Side-chain substitutions in a minibinder for a SnoaL-like protein

A site that mixes aromatic and charged side chains poses two chemical problems at once: a binder must cover the nonpolar surface while leaving the nearby polar groups with either a partner or access to water. The site considered here belongs to a bacterial SnoaL-like domain-containing protein, and the binder is a helical protein of 66 residues. All structures and outcomes described are computational predictions, and none comes from an assay.

Target sequence: MSAADNKALVTAFYEQAFNDYQPEAAAAAHLGESYTQHNPEAHDGPQAFVGYVHWLRGQFPDLRLDIKRVIAEGDLVVTHSNLHLKPGDRGMAVADFWRVADGKIVEHWDVIQEVPEKSANDNTMF

Starting binder sequence: SAEEARRYQAQIDRLEQERADHERRLASPELQGEEGAQERAALYSMIGNIKRVLRVLRRFLREARQ

Modelled complex:
């Protein structure tokens, strides 16, 4: 699959799971059964992903994911996003790394940083 | 608002209790062997998620009180 195909796949998956609030459908369509997770606070597999999305929405029913940019090279896709946990929230800056194999997302890493109230510069984190 | 602050405080209190319960379970002697490995991993994951959410909720609470 091309890098452009991989970007589209990951973008569609992430939007469906978080913004359409359909994590089961997104996982069934796009995650491989192996879905290896490298976040030390998460488990492997599509069911762990689905459970996390539901748990997080339980805490923050109006969460929204704002994907700022998507980059792909080879089988890796990187999404740079702002996750807003309520309307008006400054958000959490999320860099997610996704590996795609055979048209499925099979591996995930992330780094998350809260967006601070104050900054040393006049730019956003995005 | 005072109403928002009360909601965030209640949510914080519930999650703090849940975290404390998980931490107590994680430390229990019966979980320290190989048979407890799966449960320890699950508890570690839940504690981490709760800690992150608590940090956000404390910020929301502070803002709601302003």
């Amino acid at each position: 699959m091309s890098a452009a195909d991989n970007k589209a796949l990951v973008t569609a998956f992430y939007e469906q799971a978080f913004n359409d609030y359909q994590p089961e459908a997104a996982a069934a369509a796009h995650l491989g059964e192996s879905y290896t997770q490298h976040n030390p606070e998460a488990h492997d597999g599509p069911q762990a992903f689905v459970g996390y999305v539901h748990w997080l929405r339980g805490q923050f029913p109006d969460l929204r994911l704002d994907i700022k940019r998507v980059i792909a090279e080879g089988d890796l896709v990187v999404t740079h996003s702002n996750l807003h946990l309520k309307p008006g929230d400054r958000g959490m800056a999320v860099a997610d790394f996704w590996r795609v194999a055979d048209g499925k997302i099979v591996e995930h890493w992330d780094v998350i940083q809260e967006v601070p109230e104050k900054s040393a510069n006049d730019n956003t984190m995005f | 608002s005072a109403e928002e602050a009360r909601r965030y405080q209640a949510q914080i209190d519930r999650l703090e209790q849940e975290r404390a319960d998980h931490e107590r379970r994680l430390a229990s002697p019966e979980l320290q062997g190989e048979e407890g490995a799966q449960e320890r991993a699950a508890l570690y994951s839940m504690i981490g998620n709760i800690k992150r959410v608590l940090r956000v909720l404390r910020r929301f609470l502070r803002e709601a009180r302003q």

In the starting model, the binder's second helix lays Asn49, Ile50, Val53, Val56, Leu57 and Phe60 across a target surface that includes Tyr52, Trp55, Leu85 and the target's own Phe60. Binder Arg52, Arg55, Arg59 and Glu63 form salt bridges, while Gln11 and Leu15 in the first helix meet target Gln59. Each step makes a mutation in the best binder so far, called the reference, and is compared with it.

Step 1, p.Gln11Gly, ranks far worse than the starting design. The glutamine hydrogen-bonds to both the backbone and the side chain of target Gln59, whereas glycine keeps no lasting contact. The lost bonds probably contribute, as may glycine's low helix propensity.

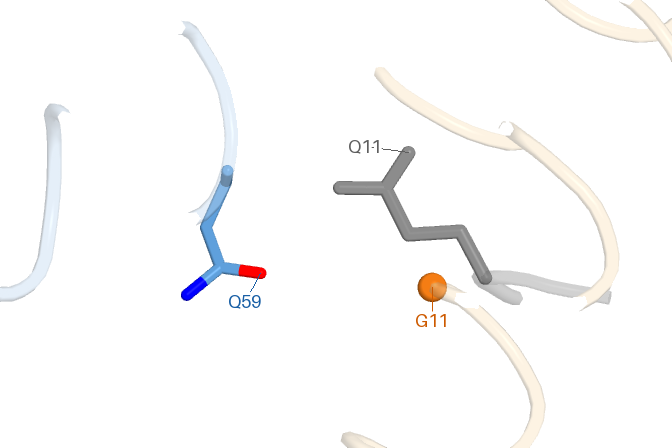
Binder p.Gln11Gly beside target Gln59, with the old side chain in gray, the new one in orange and the target in blue. These views use one predicted model apiece and draw its polar contacts as dashes; the text follows the consensus of the predictions, so the two can differ.

In step 2, p.Val53Leu scores far below the reference. Valine sits against target Trp55, Gln59 and Phe60, and leucine also reaches Leu56. Contacts appear elsewhere, but binder Gln11 loses its bond to the target Gln59 side chain, suggesting that the longer residue shifts the binder's seating.

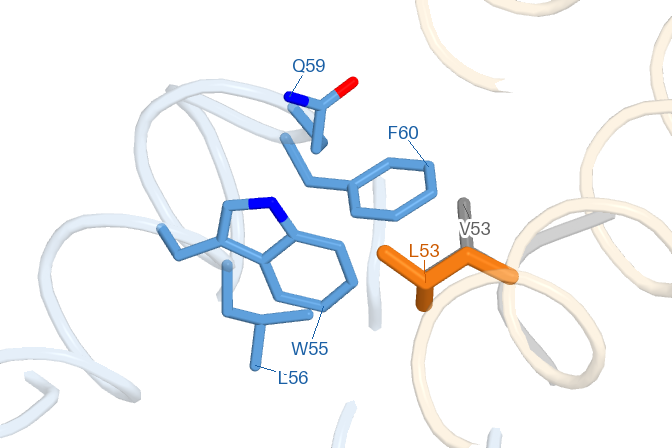
Binder p.Val53Leu among target Trp55, Leu56, Gln59 and Phe60.

Step 3, p.Ser45Lys, is predicted to be very harmful. This second-helix serine hydrogen-bonds to the backbone of target Glu41. Lysine instead lies along target Glu41 and His43 and bonds to the Ala42 backbone. Although binder Asn49 picks up a bond to the Glu41 backbone, this target loop seems better suited to a short hydroxyl side chain.

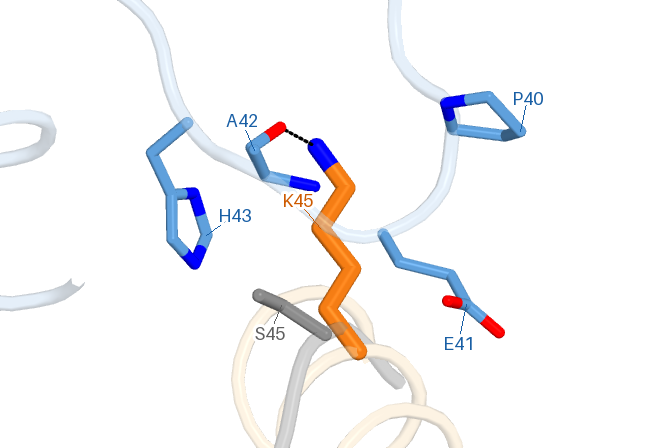
Binder p.Ser45Lys beside target Pro40, Glu41, Ala42 and His43.

With p.Ala42Gly in step 4, the design ranks about level with the reference. The second-helix alanine only grazes target His43, and glycine forms a backbone hydrogen bond to it. The bond brings no net gain, and the mutation is not kept.

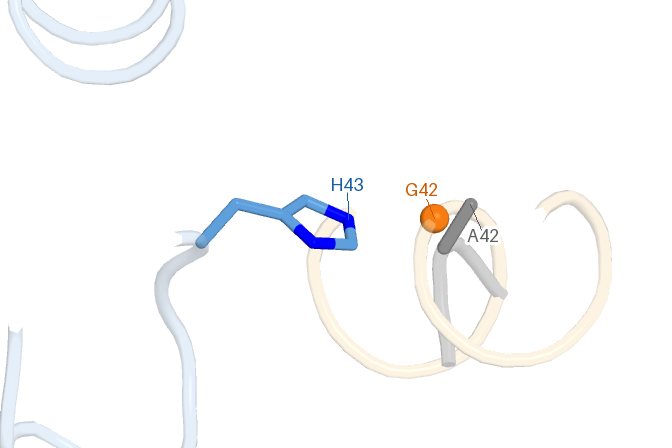
Binder p.Ala42Gly next to target His43.

Step 5, p.Ile50Tyr, ranks worse. Both residues rest on target Trp55, and binder Ser45 gains a contact with target Ala42. The contacts do not explain the decline, though the phenol ring may be too bulky here.

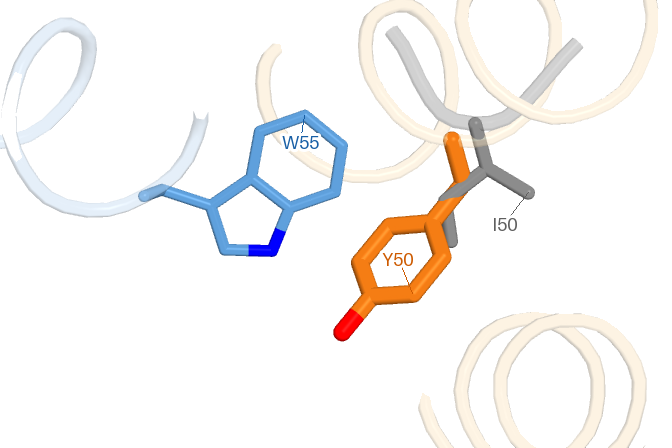
Binder p.Ile50Tyr against target Trp55.

In step 6, p.Val53Met ranks far worse. Methionine retains target Trp55 and Phe60 but exchanges Gln59 for Leu56, and binder Gln11 again loses its bond to the Gln59 side chain. As with leucine, extra reach appears a poor substitute for valine's compact, branched shape.

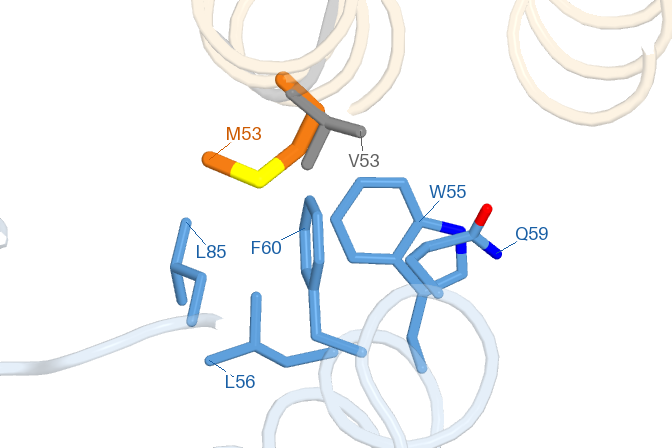
Binder p.Val53Met among target Trp55, Leu56, Gln59, Phe60 and Leu85.

Step 7, p.Ile50Leu, is predicted to be harmless, with no clear benefit. Leucine covers target Trp55 as isoleucine does, which, together with the tyrosine result, suggests a preference for a medium aliphatic residue. The reference keeps isoleucine.

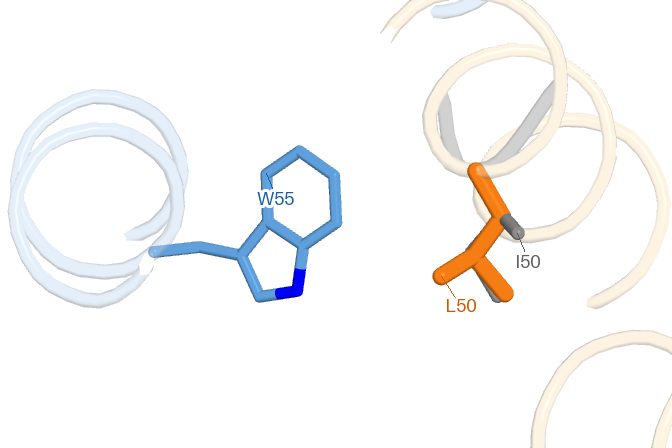
Binder p.Ile50Leu against target Trp55.

The step 8 mutation, p.Ala41Leu, scores below the reference. Alanine, in the second helix, scarcely reaches target His43, while leucine leans on it and adds a backbone hydrogen bond. Binder Gln11 meanwhile loses its bond to the target Gln59 side chain, so the local gain may come at a cost in overall fit.

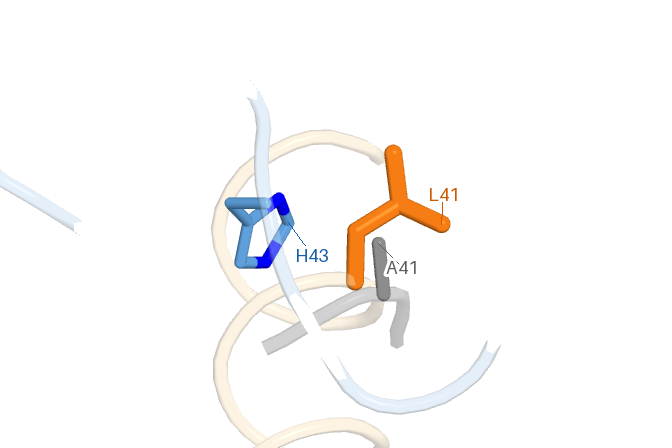
Binder p.Ala41Leu next to target His43.

In step 9, p.Leu57Ile leaves the ranking essentially unchanged. Either isomer offers a nonpolar surface to the ring of target Phe60, and the position of the branch seems to matter little. The starting design remains the reference.

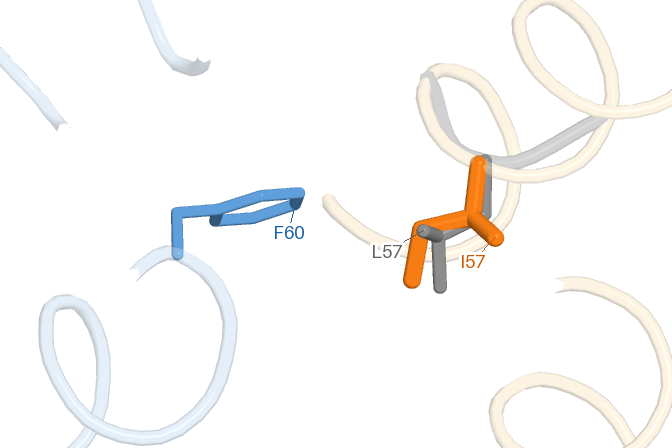
Binder p.Leu57Ile against target Phe60.

Step 10, p.Ala41Lys, ranks better and becomes the new reference. Lysine, like alanine, only brushes target His43, so no direct contact accounts for the gain. A flexible, charged side chain may suit this edge of the interface better than alanine or leucine does.

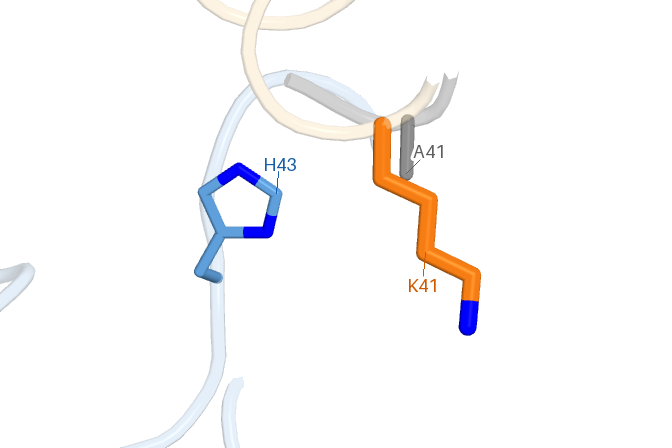
Binder p.Ala41Lys next to target His43.

In step 11, p.Gln11Tyr scores far below the Lys41 reference. In that reference, the glutamine hydrogen-bonds only to the backbone of target Gln59. The tyrosine variant cannot be placed on the target reliably, so its contacts cannot be interpreted.

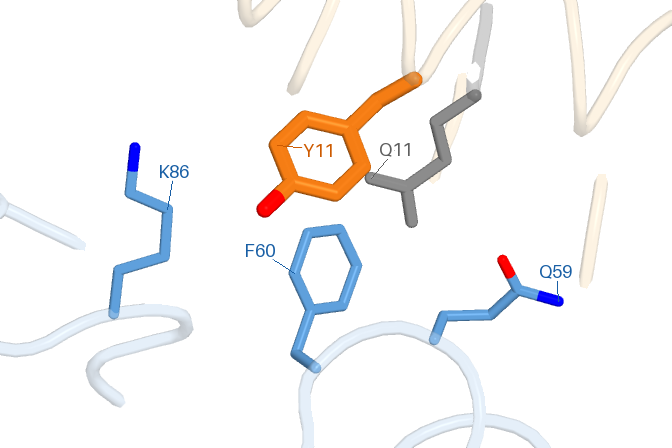
Binder p.Gln11Tyr with target Gln59, Phe60 and Lys86.

Step 12, p.Leu15Met, is predicted to be harmful. Methionine keeps leucine's contact with target Gln59 and extends to Trp55. However, binder Ser45 parts from target His43 and binder Val53 from target Gln59, suggesting that the longer chain disturbs the packing of the second helix.

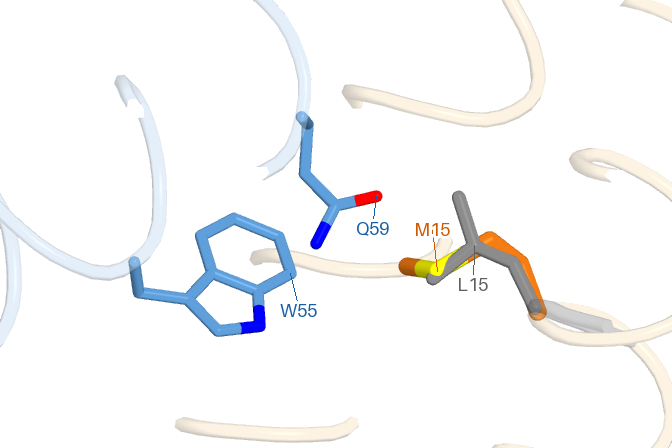
Binder p.Leu15Met beside target Trp55 and Gln59.

In step 13, p.Gln11His scores above the reference and is carried forward with Lys41. Where glutamine bonds to the backbone of target Gln59, histidine bonds to its side chain and also packs against it. A compact polar ring that does both plausibly outweighs the contacts lost between binder Leu15 and target Gln59, and between binder Phe60 and target Leu85.

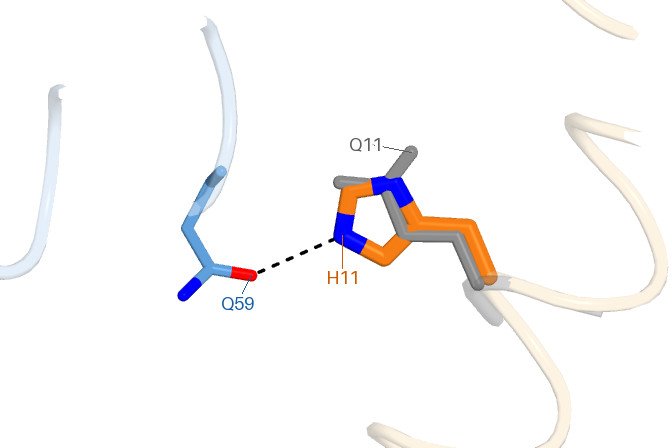
Binder p.Gln11His beside target Gln59.

Step 14, p.Ser45Met, ranks far worse than the updated reference. Methionine spreads over target Glu41, Ala42 and His43 but lacks serine's hydrogen bond to the Glu41 backbone. Binder Arg59 also replaces Arg55 as the partner of target Glu114. Both long replacements for serine thus lose its bond, which points to a need for the small hydroxyl side chain.

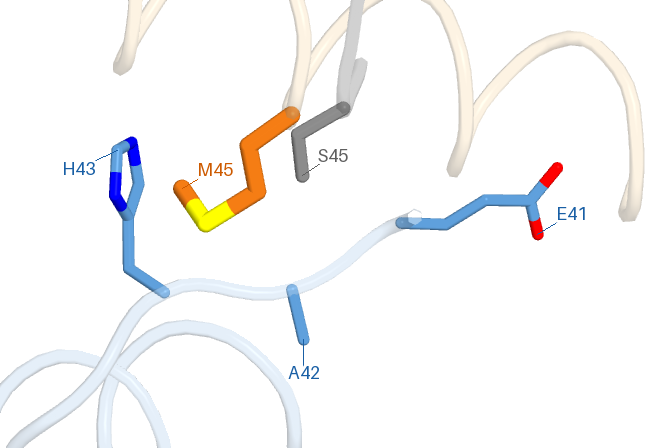
Binder p.Ser45Met beside target Glu41, Ala42 and His43.

The step 15 mutation, p.Phe60Arg, is predicted to be strongly harmful. The binder's phenylalanine lies against target Phe60, Lys86 and Asp89. Arginine keeps only Asp89 of these, forming salt bridges with it and with target Glu114. Elsewhere, binder Arg55 moves from target Glu114 to Glu41, which loses its salt bridge to binder Arg52 and its hydrogen bond to binder Ser45. The new ion pairs apparently cannot repay the lost aromatic packing and the rearranged polar network.

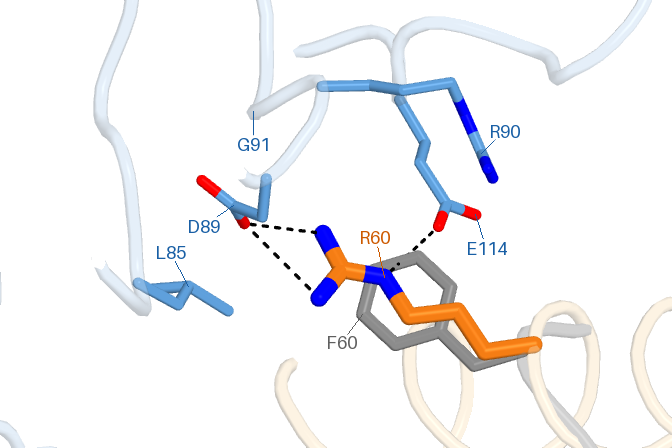
Binder p.Phe60Arg with target Leu85, Asp89, Arg90, Gly91 and Glu114, the old binder superposed on the new pose.

In step 16, p.Asn49Ser scores below the reference. Asparagine touches both Tyr52 and Trp55 of the target, whereas serine meets only Trp55 and is probably too short to span the rings.

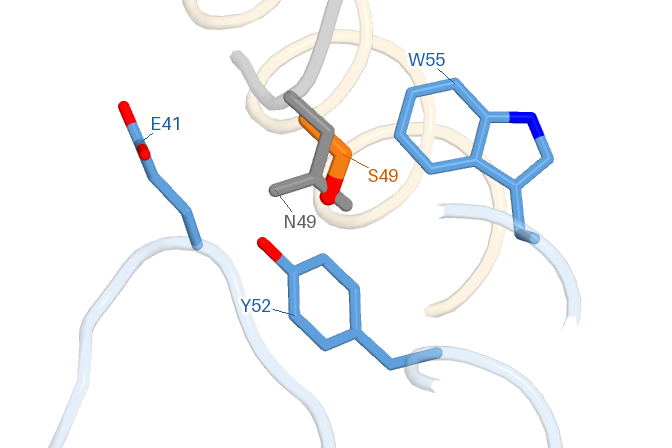
Binder p.Asn49Ser near target Glu41, Tyr52 and Trp55.

Step 17, p.Phe60Pro, ranks far worse. Proline holds none of the phenylalanine's contacts, and the salt bridges from binder Arg55 to target Glu114 and from binder Arg59 to target Asp89 disappear. Besides removing the aromatic ring, proline probably distorts the helix, and new contacts at binder His11 and Lys41 do not compensate.

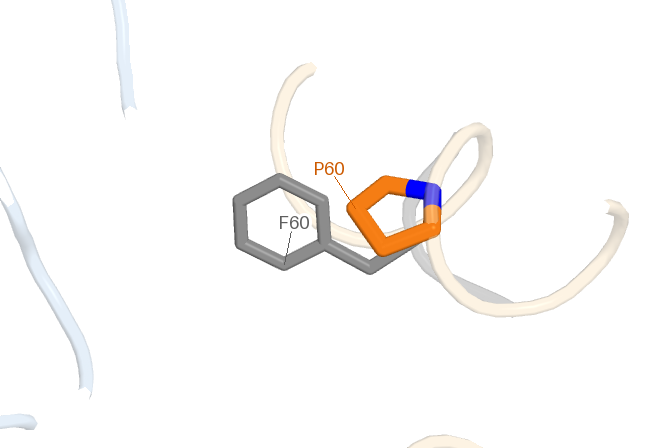
Binder p.Phe60Pro, with the old binder superposed on the new pose and no target residue near enough to be drawn.

In step 18, p.Val53Ser scores far below the reference. Serine still meets target Trp55 and Phe60 but not Gln59, and binder Arg55 loses its salt bridge to target Glu114. A small polar group is presumably a poor match for these aromatic faces. Since leucine and methionine also rank far worse, both size and hydrophobicity appear to matter.

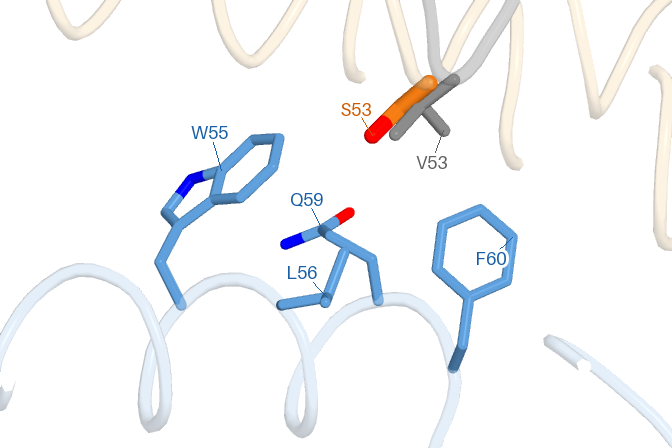
Binder p.Val53Ser among target Trp55, Leu56, Gln59 and Phe60.

The best design overall carries p.Gln11His + p.Ala41Lys. It ranks better than the starting design, and its interface is predicted with confidence.

Final binder sequence: SAEEARRYQAHIDRLEQERADHERRLASPELQGEEGAQERKALYSMIGNIKRVLRVLRRFLREARQ

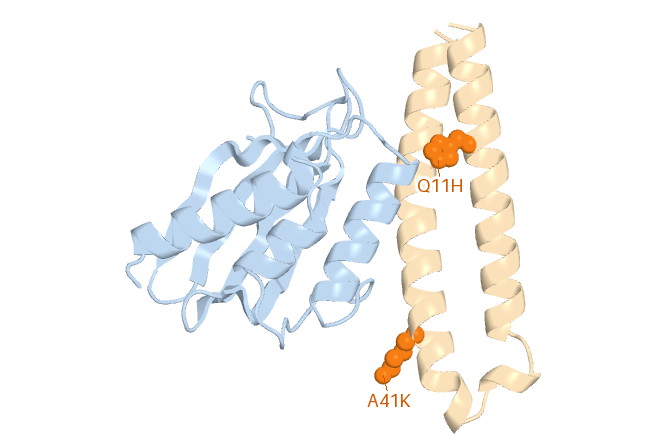
The final complex, with the target in pale blue, the binder in pale orange and the side chains of p.Gln11His + p.Ala41Lys as orange spheres.

The predictions favor a binder that covers the target's Tyr52, Trp55 and Phe60 with closely sized side chains. On the binder, this means valine at 53, phenylalanine at 60, isoleucine or leucine at 50 and 57, and the reach of asparagine at 49, with Met46 and Val56 completing the modelled patch. Around this core they favor histidine at 11 against target Gln59, serine at 45 for the target Glu41 backbone, and lysine at the peripheral position 41. Binder Arg52, Arg55, Arg59 and Glu63 pair with target Glu41, Glu114, Asp89 and Arg90, respectively, although no mutation tests them directly.

The predictions disfavor longer or polar residues at binder position 53, long chains at 45, arginine or proline at 60, and glycine or tyrosine at 11. Smaller penalties attend methionine at 15, leucine at 41, serine at 49 and tyrosine at 50. Several of these mutations add contacts and still rank worse, so a side chain that fits the existing pose is expected to serve better here than one that merely touches more of the target.